# Mutating an antibody Fv against a bacterial DUF2442 domain-containing protein

Target: MDYIPVVIDATYLSDYKIKIIFDNGEKKIADCYKWLQGDIFEPLKSLDYFKKFFVDGWSISWPNGADISPEALYEESELSE

Starting Fv, numbered sequentially along each chain: VH: EVQLVESGGGLIQPGGSLRLSCAASGLDFEYSYMSWVRQAPGKGLEWVSVIWVNLNAYYADSVKGRFTISRDNSKNTLYLQMNSLRAEDTAVYYCARGINGESSWGQGTLVTVSS VL: DIQMTQSPSSLSASVGDRVTITCQASQDFRGLRNWYQQKPGKAPKLLIYDDSILQTGVPSRFSGSGSGTDFTFTISSLQPEDIATYYCQQLTRSSHTFGQGTRLEIK

Co-folded model of the target and the binder:
Amino acid sequence: MDYIPVVIDATYLSDYKIKIIFDNGEKKIADCYKWLQGDIFEPLKSLDYFKKFFVDGWSISWPNGADISPEALYEESELSE
Amino acid sequence: EVQLVESGGGLIQPGGSLRLSCAASGLDFEYSYMSWVRQAPGKGLEWVSVIWVNLNAYYADSVKGRFTISRDNSKNTLYLQMNSLRAEDTAVYYCARGINGESSWGQGTLVTVSS
Amino acid sequence: DIQMTQSPSSLSASVGDRVTITCQASQDFRGLRNWYQQKPGKAPKLLIYDDSILQTGVPSRFSGSGSGTDFTFTISSLQPEDIATYYCQQLTRSSHTFGQGTRLEIK
Repeated sequence: MDYIPVVIDATYLSDYKIKIIFDNGEKKIADCYKWLQGDIFEPLKSLDYFKKFFVDGWSISWPNGADISPEALYEESELSE
Repeated sequence: EVQLVESGGGLIQPGGSLRLSCAASGLDFEYSYMSWVRQAPGKGLEWVSVIWVNLNAYYADSVKGRFTISRDNSKNTLYLQMNSLRAEDTAVYYCARGINGESSWGQGTLVTVSS
Repeated sequence: DIQMTQSPSSLSASVGDRVTITCQASQDFRGLRNWYQQKPGKAPKLLIYDDSILQTGVPSRFSGSGSGTDFTFTISSLQPEDIATYYCQQLTRSSHTFGQGTRLEIK
């Protein structure tokens, strides 16, 4: 299977959880807290800043340049529907 | 309040070129994907192009090689450069913005390609 | 480009009727699927996002669902202000294709 994950939409749920919609139609819930390691991710521990994520055309990103790879989101998130 | 205002439409001869602009306000333009959608008089909606925040751009087959979408985040403006225009490009051109399940559309600008 | 086949292309119904519009993609590709309403002389309006999520301010008589390459749009009880053309859309990273539209009129 040659699917290369790409995020096309993301919606905030609660805490550090984001609903991710992938280009193949799959939907998953990412609990992002586990990825908030290191200096660039420290601001994301504030939920007000965490909520500023956006879809950059490949995955989710934050204004300070932090991002989470679409492969990590696909492989390490739980199915939603 | 989100506003999108298209401009640059008009009458042009086949083979000509035209550049459309879409001025955006009331939103975080630099964090949204932007698209162009057109509608020929009396016809349905036809997607034309999208540009993502990372500047990757994609086009409908009917306009590939002739149209170029671009954005200038410092001016909150989306562009559509249309070259080698044909009669079938005659339409109202809408700009649209989508983010997190929301969609905003401008009022459209008319492009007429006629001899 | 993905082809989107929308059925019916036009529809005439009475106030209070249940209206169903169906859209089918040409391939086993299931991107994000939306429904739009367009009234004469106006820009399109997103009604339903991601198969079934109603947008803010959209009446509860509108609904949507999707399965496989098919997705549907329903008005449970048609109102006079629902006269419009309705479009399905399938959105991927590289293609945001619309169906050809369904023109809805009141009998």

All structures and binding effects below were computed, not measured.

## Heavy-chain N54K

Heavy-chain N54, in CDR-H2, lay against target D56 and shared a backbone hydrogen bond with it. In the predictions, N54K appeared to compromise binding severely, and it was dropped. The variant had no reliable docked position. Lysine beside an aspartate sounds attractive, but this turn may have needed asparagine's compact shape more than a positive charge.

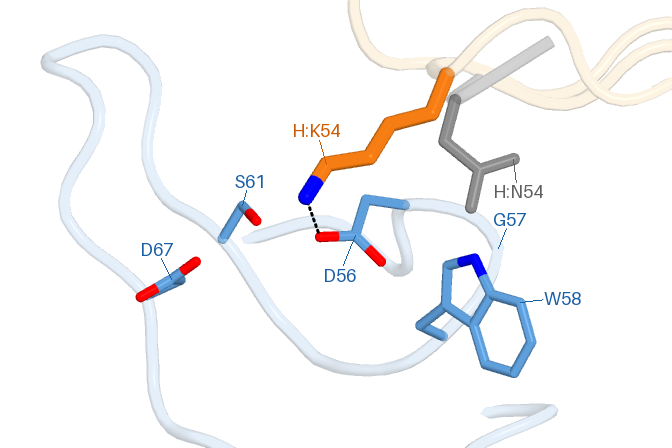
Heavy-chain N54K near target D56, G57 and W58, with the old side chain gray, the new one orange and target residues blue. The close-ups each come from a single predicted structure, whose polar contacts are dashed; some don't hold up in repeat predictions, and the text doesn't count them.

## Heavy-chain I99Q

Heavy-chain I99, in CDR-H3, had no consistent contact with the target. Modeling suggested that the binder gained affinity with I99Q, and this became the best design so far. The glutamine hydrogen-bonded to the backbone of target F53 and rested against F54, while light-chain G31 gained a backbone bond to target D23. A longer, polar-tipped side chain probably suited this exposed backbone better than a branched hydrocarbon.

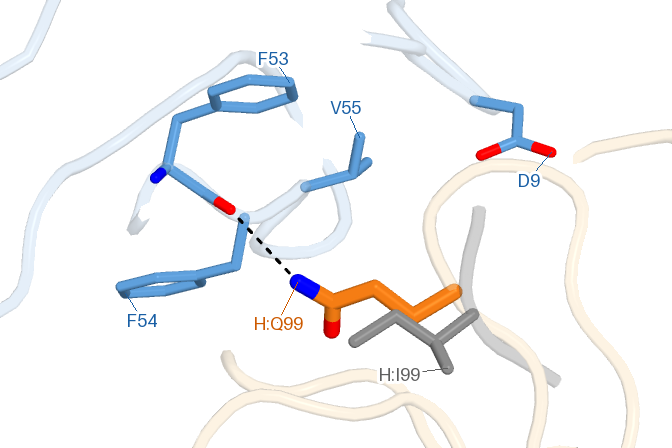
Heavy-chain I99Q beside target F53, F54 and V55.

## Heavy-chain Y31M and light-chain D51E

Heavy-chain Y31 touched target F54 and P63, and light-chain D51 formed a salt bridge with target K27. Together, the mutations made the modeled binder much less sticky, and neither was kept. Methionine reached F54 but not P63, and the longer glutamate lost the salt bridge despite having the same charge. Either loss could have been responsible.

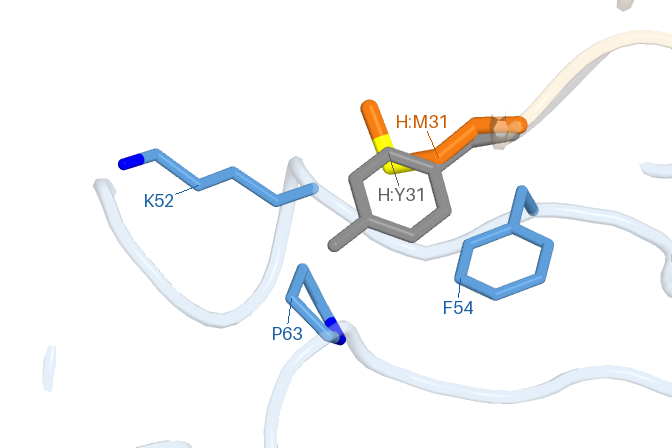
Heavy-chain Y31M with target K52, F54 and P63.

## Heavy-chain M34S

Heavy-chain M34, in CDR-H1, made no lasting target contact. The predicted interaction of the M34S variant lost strength against the best design so far, so methionine stayed. Serine made no contact either, but light-chain G31 and R93 lost hydrogen bonds to target D23, and light-chain L32 left target I8. The effect was presumably indirect, and the contacts did not reveal how it arose.

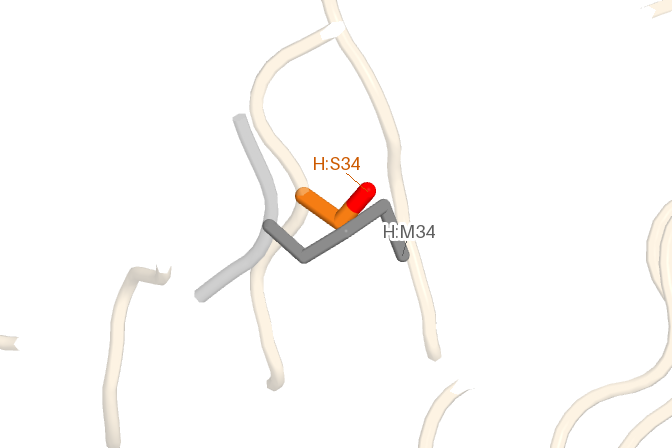
Heavy-chain M34S, with no target residue close enough to draw.

## Heavy-chain V53P and G98H

Heavy-chain V53 sat against target F54 and D56, while heavy-chain G98 had no steady partner. The computed verdict was that the pair strengthened binding, and both were carried forward. Proline kept valine's contacts and added target V55, and neighboring heavy-chain W52 picked up target D56. Histidine found no partner. Proline may have stiffened CDR-H2 in a useful shape, though this design alone could not separate the two mutations.

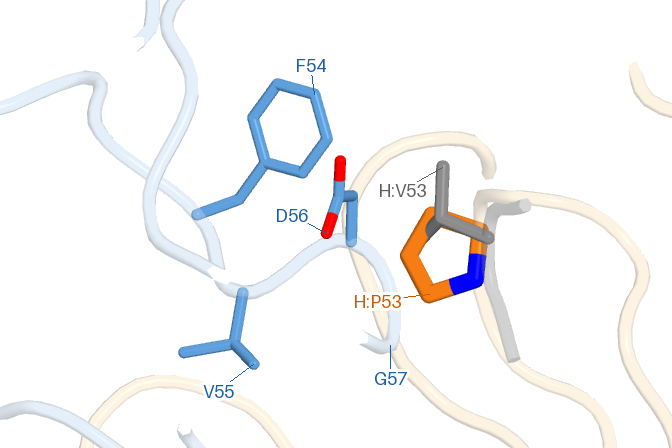
Heavy-chain V53P against target F54, V55, D56 and G57.

## Heavy-chain Y33P

Heavy-chain Y33 leaned on target D9 and hydrogen-bonded to it. By the calculations, Y33P appeared to damage binding badly, and it was discarded. Proline lost hold of D9, and heavy-chain W52 and P53 both came away from target V55. Proline has neither tyrosine's reach nor its hydroxyl, and it may also have distorted the loop.

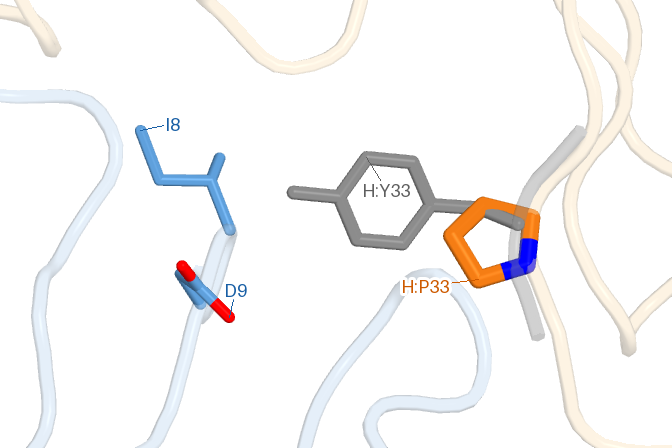
Heavy-chain Y33P near target I8 and D9.

## Light-chain D50S

Light-chain D50, in CDR-L2, formed salt bridges with target K19 and K27 and also touched I21. Modeling suggested a large loss of affinity upon D50S, so aspartate was retained. Serine managed only a hydrogen bond to K27, and adjacent light-chain Y49 slipped off target T11 and I21. A neutral hydroxyl was probably a poor substitute for a negative charge between lysines.

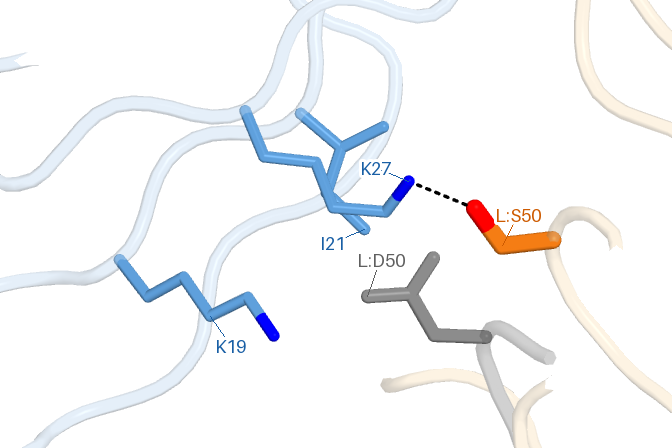
Light-chain D50S facing target K19, I21 and K27.

## Heavy-chain W52F

Heavy-chain W52 covered target I8, V55, D56 and G57. W52F rendered the binder stickier in the model and joined the best design so far. Phenylalanine gave up I8 but held the rest. Heavy-chain N54 now touched target G57, and heavy-chain N100 bonded to the backbone of target Y12, although light-chain Y49 and D50 lost some packing. The smaller ring may have let the heavy chain settle more comfortably.

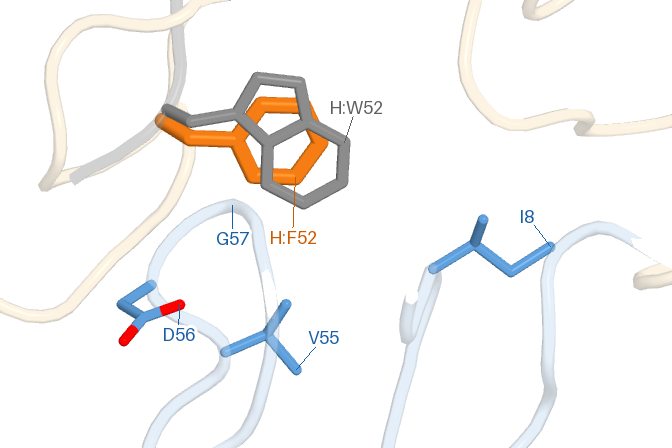
Heavy-chain W52F with target I8, V55, D56 and G57.

## Light-chain Y49D

Light-chain Y49, a framework residue, hydrogen-bonded to target D9 and rested on T11. The modeled interaction of the Y49D variant was far weaker than that of the best design so far, and it went no further. Aspartate bonded to T11, but placed a negative charge close to D9. Repulsion where there had been a hydrogen bond, plus the missing ring, was the likely cost.

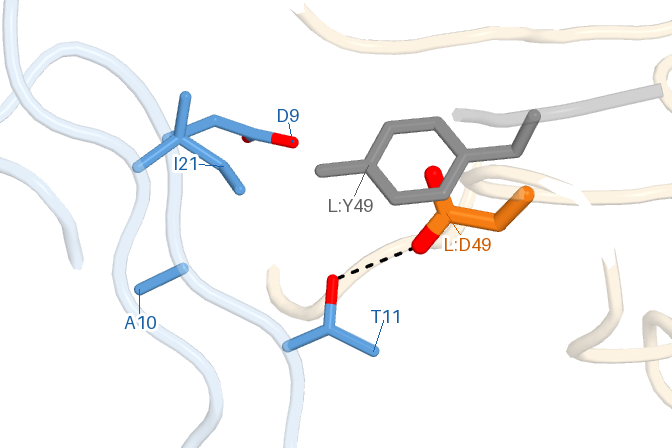
Light-chain Y49D beside target D9, A10 and T11.

## Heavy-chain M34S and L55G with light-chain L91V

Heavy-chain M34 and L55 had no stable target contacts, and light-chain L91 only grazed target I8. The prediction was that the combination strengthened binding, and all three mutations were adopted. Contacts at the mutated positions were essentially unchanged. Elsewhere, heavy-chain Y33 gained target V55 and heavy-chain Q99 bonded to the backbone of target K51 and F53, while light-chain F29 left target D23, N24 and G25.

The smaller side chains may have let the loops shift, but none could be credited individually. M34S alone had been unfavorable earlier, so either its effect depended on context or its companions outweighed it.

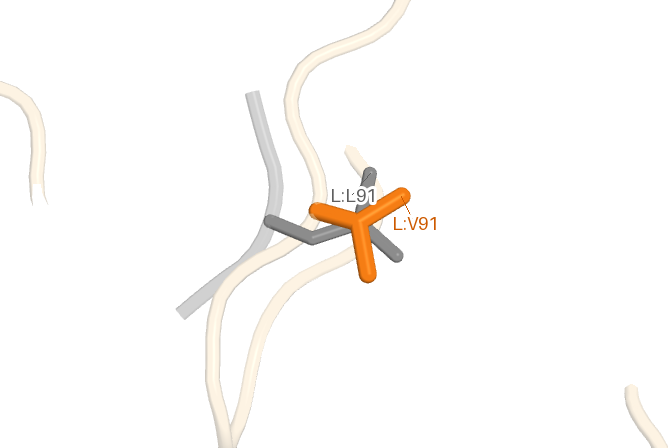
Light-chain L91V, with no target residue near enough to show.

## Heavy-chain Y31T and light-chain R30W

Heavy-chain Y31 still touched target F54 and P63, and light-chain R30 lay against target N24. In the computed comparison, the pair appeared to compromise binding heavily and was rejected. Tryptophan added target G25, but threonine lost P63, and heavy-chain Q99 lost its bond to target K51. The missing P63 contact echoed the Y31M design, although a second mutation clouded both results.

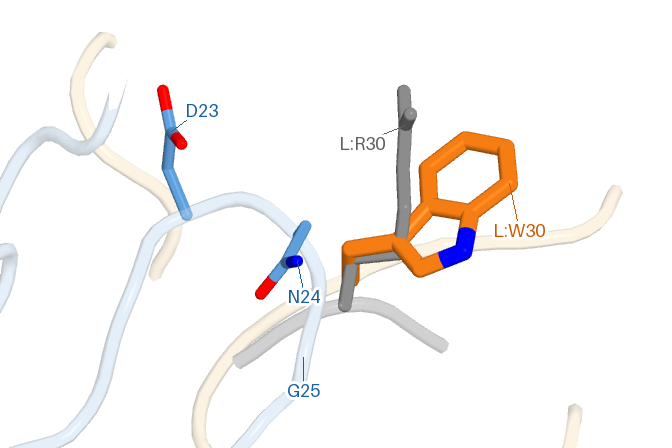
Light-chain R30W next to target D23, N24 and G25.

## Heavy-chain Q99K

Heavy-chain Q99 hydrogen-bonded to the backbone of target K51 and F53. Modeling suggested that the binder retained about the same affinity with Q99K, and glutamine stayed in place. Lysine merely brushed target K52, F53 and F54. Glutamine's particular hydrogen bonds therefore seemed dispensable here, and its earlier advantage over isoleucine may have come from being long, unbranched and polar.

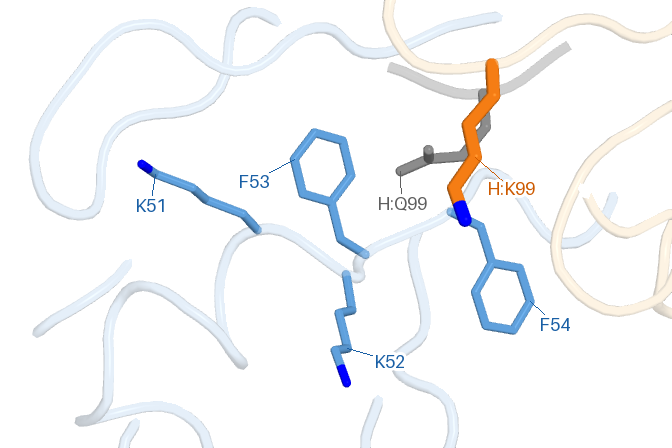
Heavy-chain Q99K alongside target K51, K52, F53 and F54.

## Heavy-chain P53V

Heavy-chain P53 sat against target F54 and D56. Restoring the original valine made the binder less sticky in the model, so proline was kept. Valine touched the same residues, and heavy-chain G101 even gained a backbone bond to target A10, so the contacts did not explain the drop. This single mutation did support a benefit from proline itself, possibly through loop rigidity.

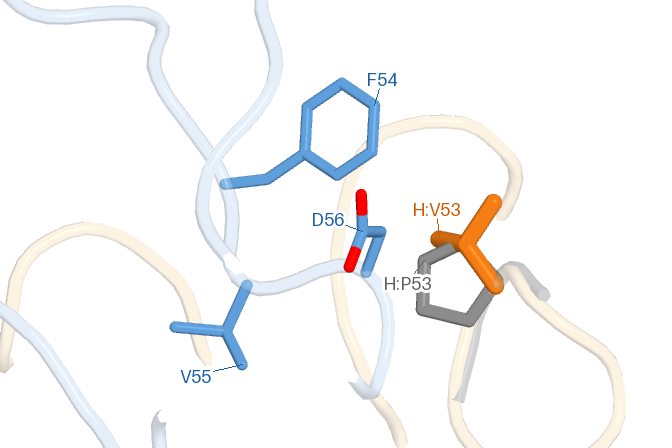
Heavy-chain P53V with target F54, V55 and D56.

## Heavy-chain Y31N

This time heavy-chain Y31, the partner of target F54 and P63, was mutated alone. The Y31N variant roughly matched the predicted strength of the best design so far, without replacing it. Asparagine preserved the contacts with F54 and P63, which methionine and threonine had not fully done. Reaching P63 may have mattered more than having an aromatic ring.

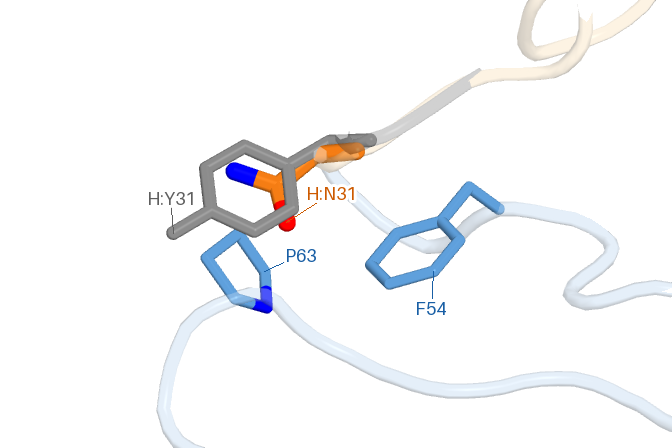
Heavy-chain Y31N near target F54 and P63.

## Light-chain R93K

Light-chain R93, in CDR-L3, lay along target V6, I8 and D23 and formed a salt bridge with D23. The expectation from modeling was that R93K left binding about unchanged, and arginine remained. Lysine lost V6 but kept I8 and the salt bridge, suggesting that either long, positive side chain could do the job.

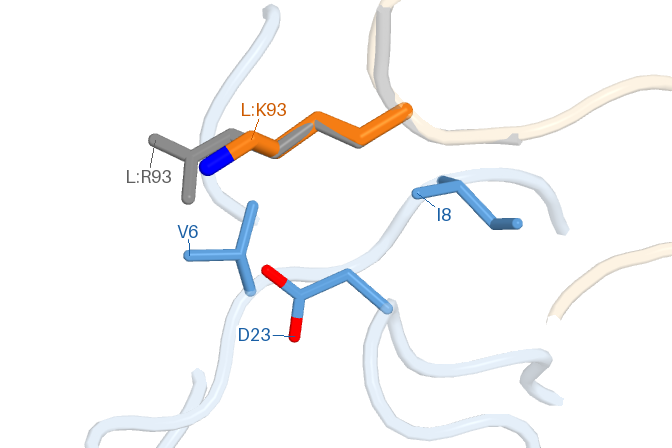
Light-chain R93K with target V6, I8 and D23.

## Heavy-chain F52I, P53L and N54Y

These heavy-chain residues together gripped the target from F54 to G57, with heavy-chain N54 hydrogen-bonding to the backbone of target D56. The triple mutation appeared to hurt predicted binding severely and was abandoned. No dependable binding pose emerged. The design removed an aromatic ring, a rigid proline and a compact asparagine at once, and any of those changes could have spoiled the fit.

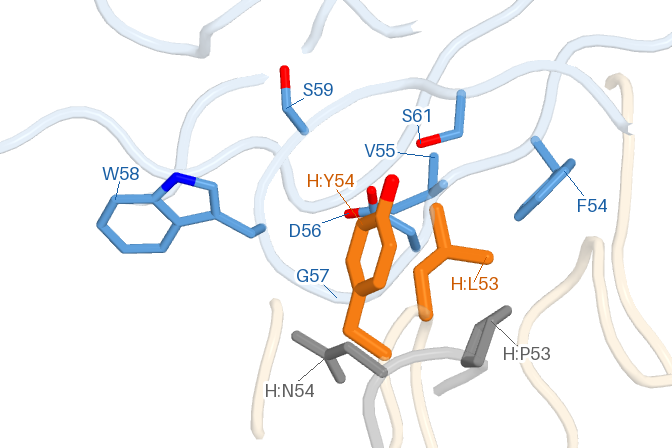
Heavy-chain N54Y and P53L, overlaid on the earlier design's pose, near target F54 through S59.

## Heavy-chain P53W and light-chain D50Y

Heavy-chain P53 touched target F54 and D56, and light-chain D50 paired with target K19 and K27. Modeling suggested that the binder lost much of its affinity with these mutations, and they were not kept. The complex could not be placed with confidence. Tyrosine removed the charge that D50S had already pointed to, and tryptophan may have crowded CDR-H2, but their separate costs were unknown.

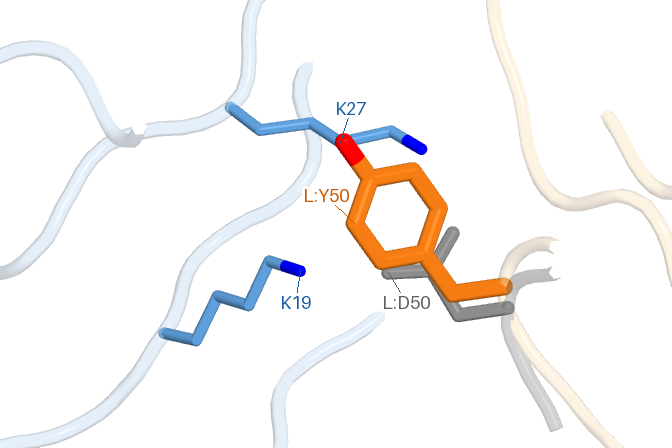
Light-chain D50Y, overlaid on the earlier design's pose, near target K19 and K27.

## The overall best design

The best design carried heavy-chain M34S, W52F, V53P, L55G, G98H and I99Q, plus light-chain L91V. It was predicted to bind far better than the starting Fv, with a confidently modeled interface.

Its sequence: VH: EVQLVESGGGLIQPGGSLRLSCAASGLDFEYSYSSWVRQAPGKGLEWVSVIFPNGNAYYADSVKGRFTISRDNSKNTLYLQMNSLRAEDTAVYYCARHQNGESSWGQGTLVTVSS VL: DIQMTQSPSSLSASVGDRVTITCQASQDFRGLRNWYQQKPGKAPKLLIYDDSILQTGVPSRFSGSGSGTDFTFTISSLQPEDIATYYCQQVTRSSHTFGQGTRLEIK

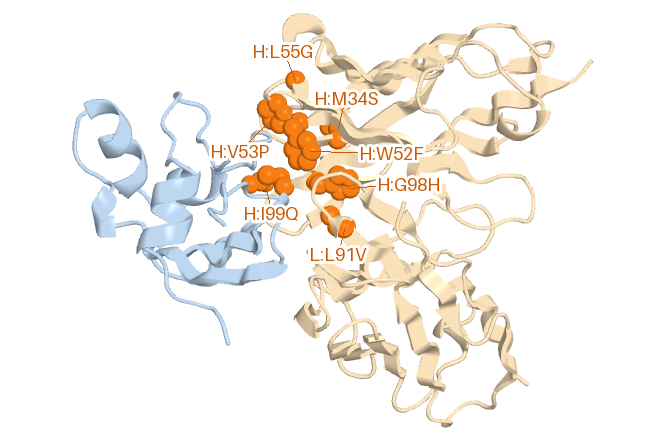
The final complex, with the target pale blue, the binder pale orange and side chains that differ from the start shown as orange spheres.

## What this target wants from a binder

Against the target loop from F54 to G57, the predictions favored a compact CDR-H2: heavy-chain phenylalanine over tryptophan at 52, proline over valine at 53, and asparagine at 54. Every design that put a larger residue at heavy-chain 54 lost its pose. Nearby, heavy-chain 31 accepted tyrosine or asparagine, each reaching target F54 and P63. Heavy-chain 99 did well with a long polar side chain, glutamine or lysine, beside target F53.

On the target's strands, the predictions favored matching the charges. Target D9 was best served by the hydrogen-bonding tyrosines at heavy-chain 33 and light-chain 49, and target K19 and K27 by aspartate at light-chain 50. At target D23, arginine or lysine at light-chain 93 served about equally.

The modeled results argued against an acid beside target D9, proline at heavy-chain 33, and removing the negative charge facing the target's lysines. Positions without direct contacts, such as heavy-chain 34, also shifted predicted binding, so they need checking in each new background.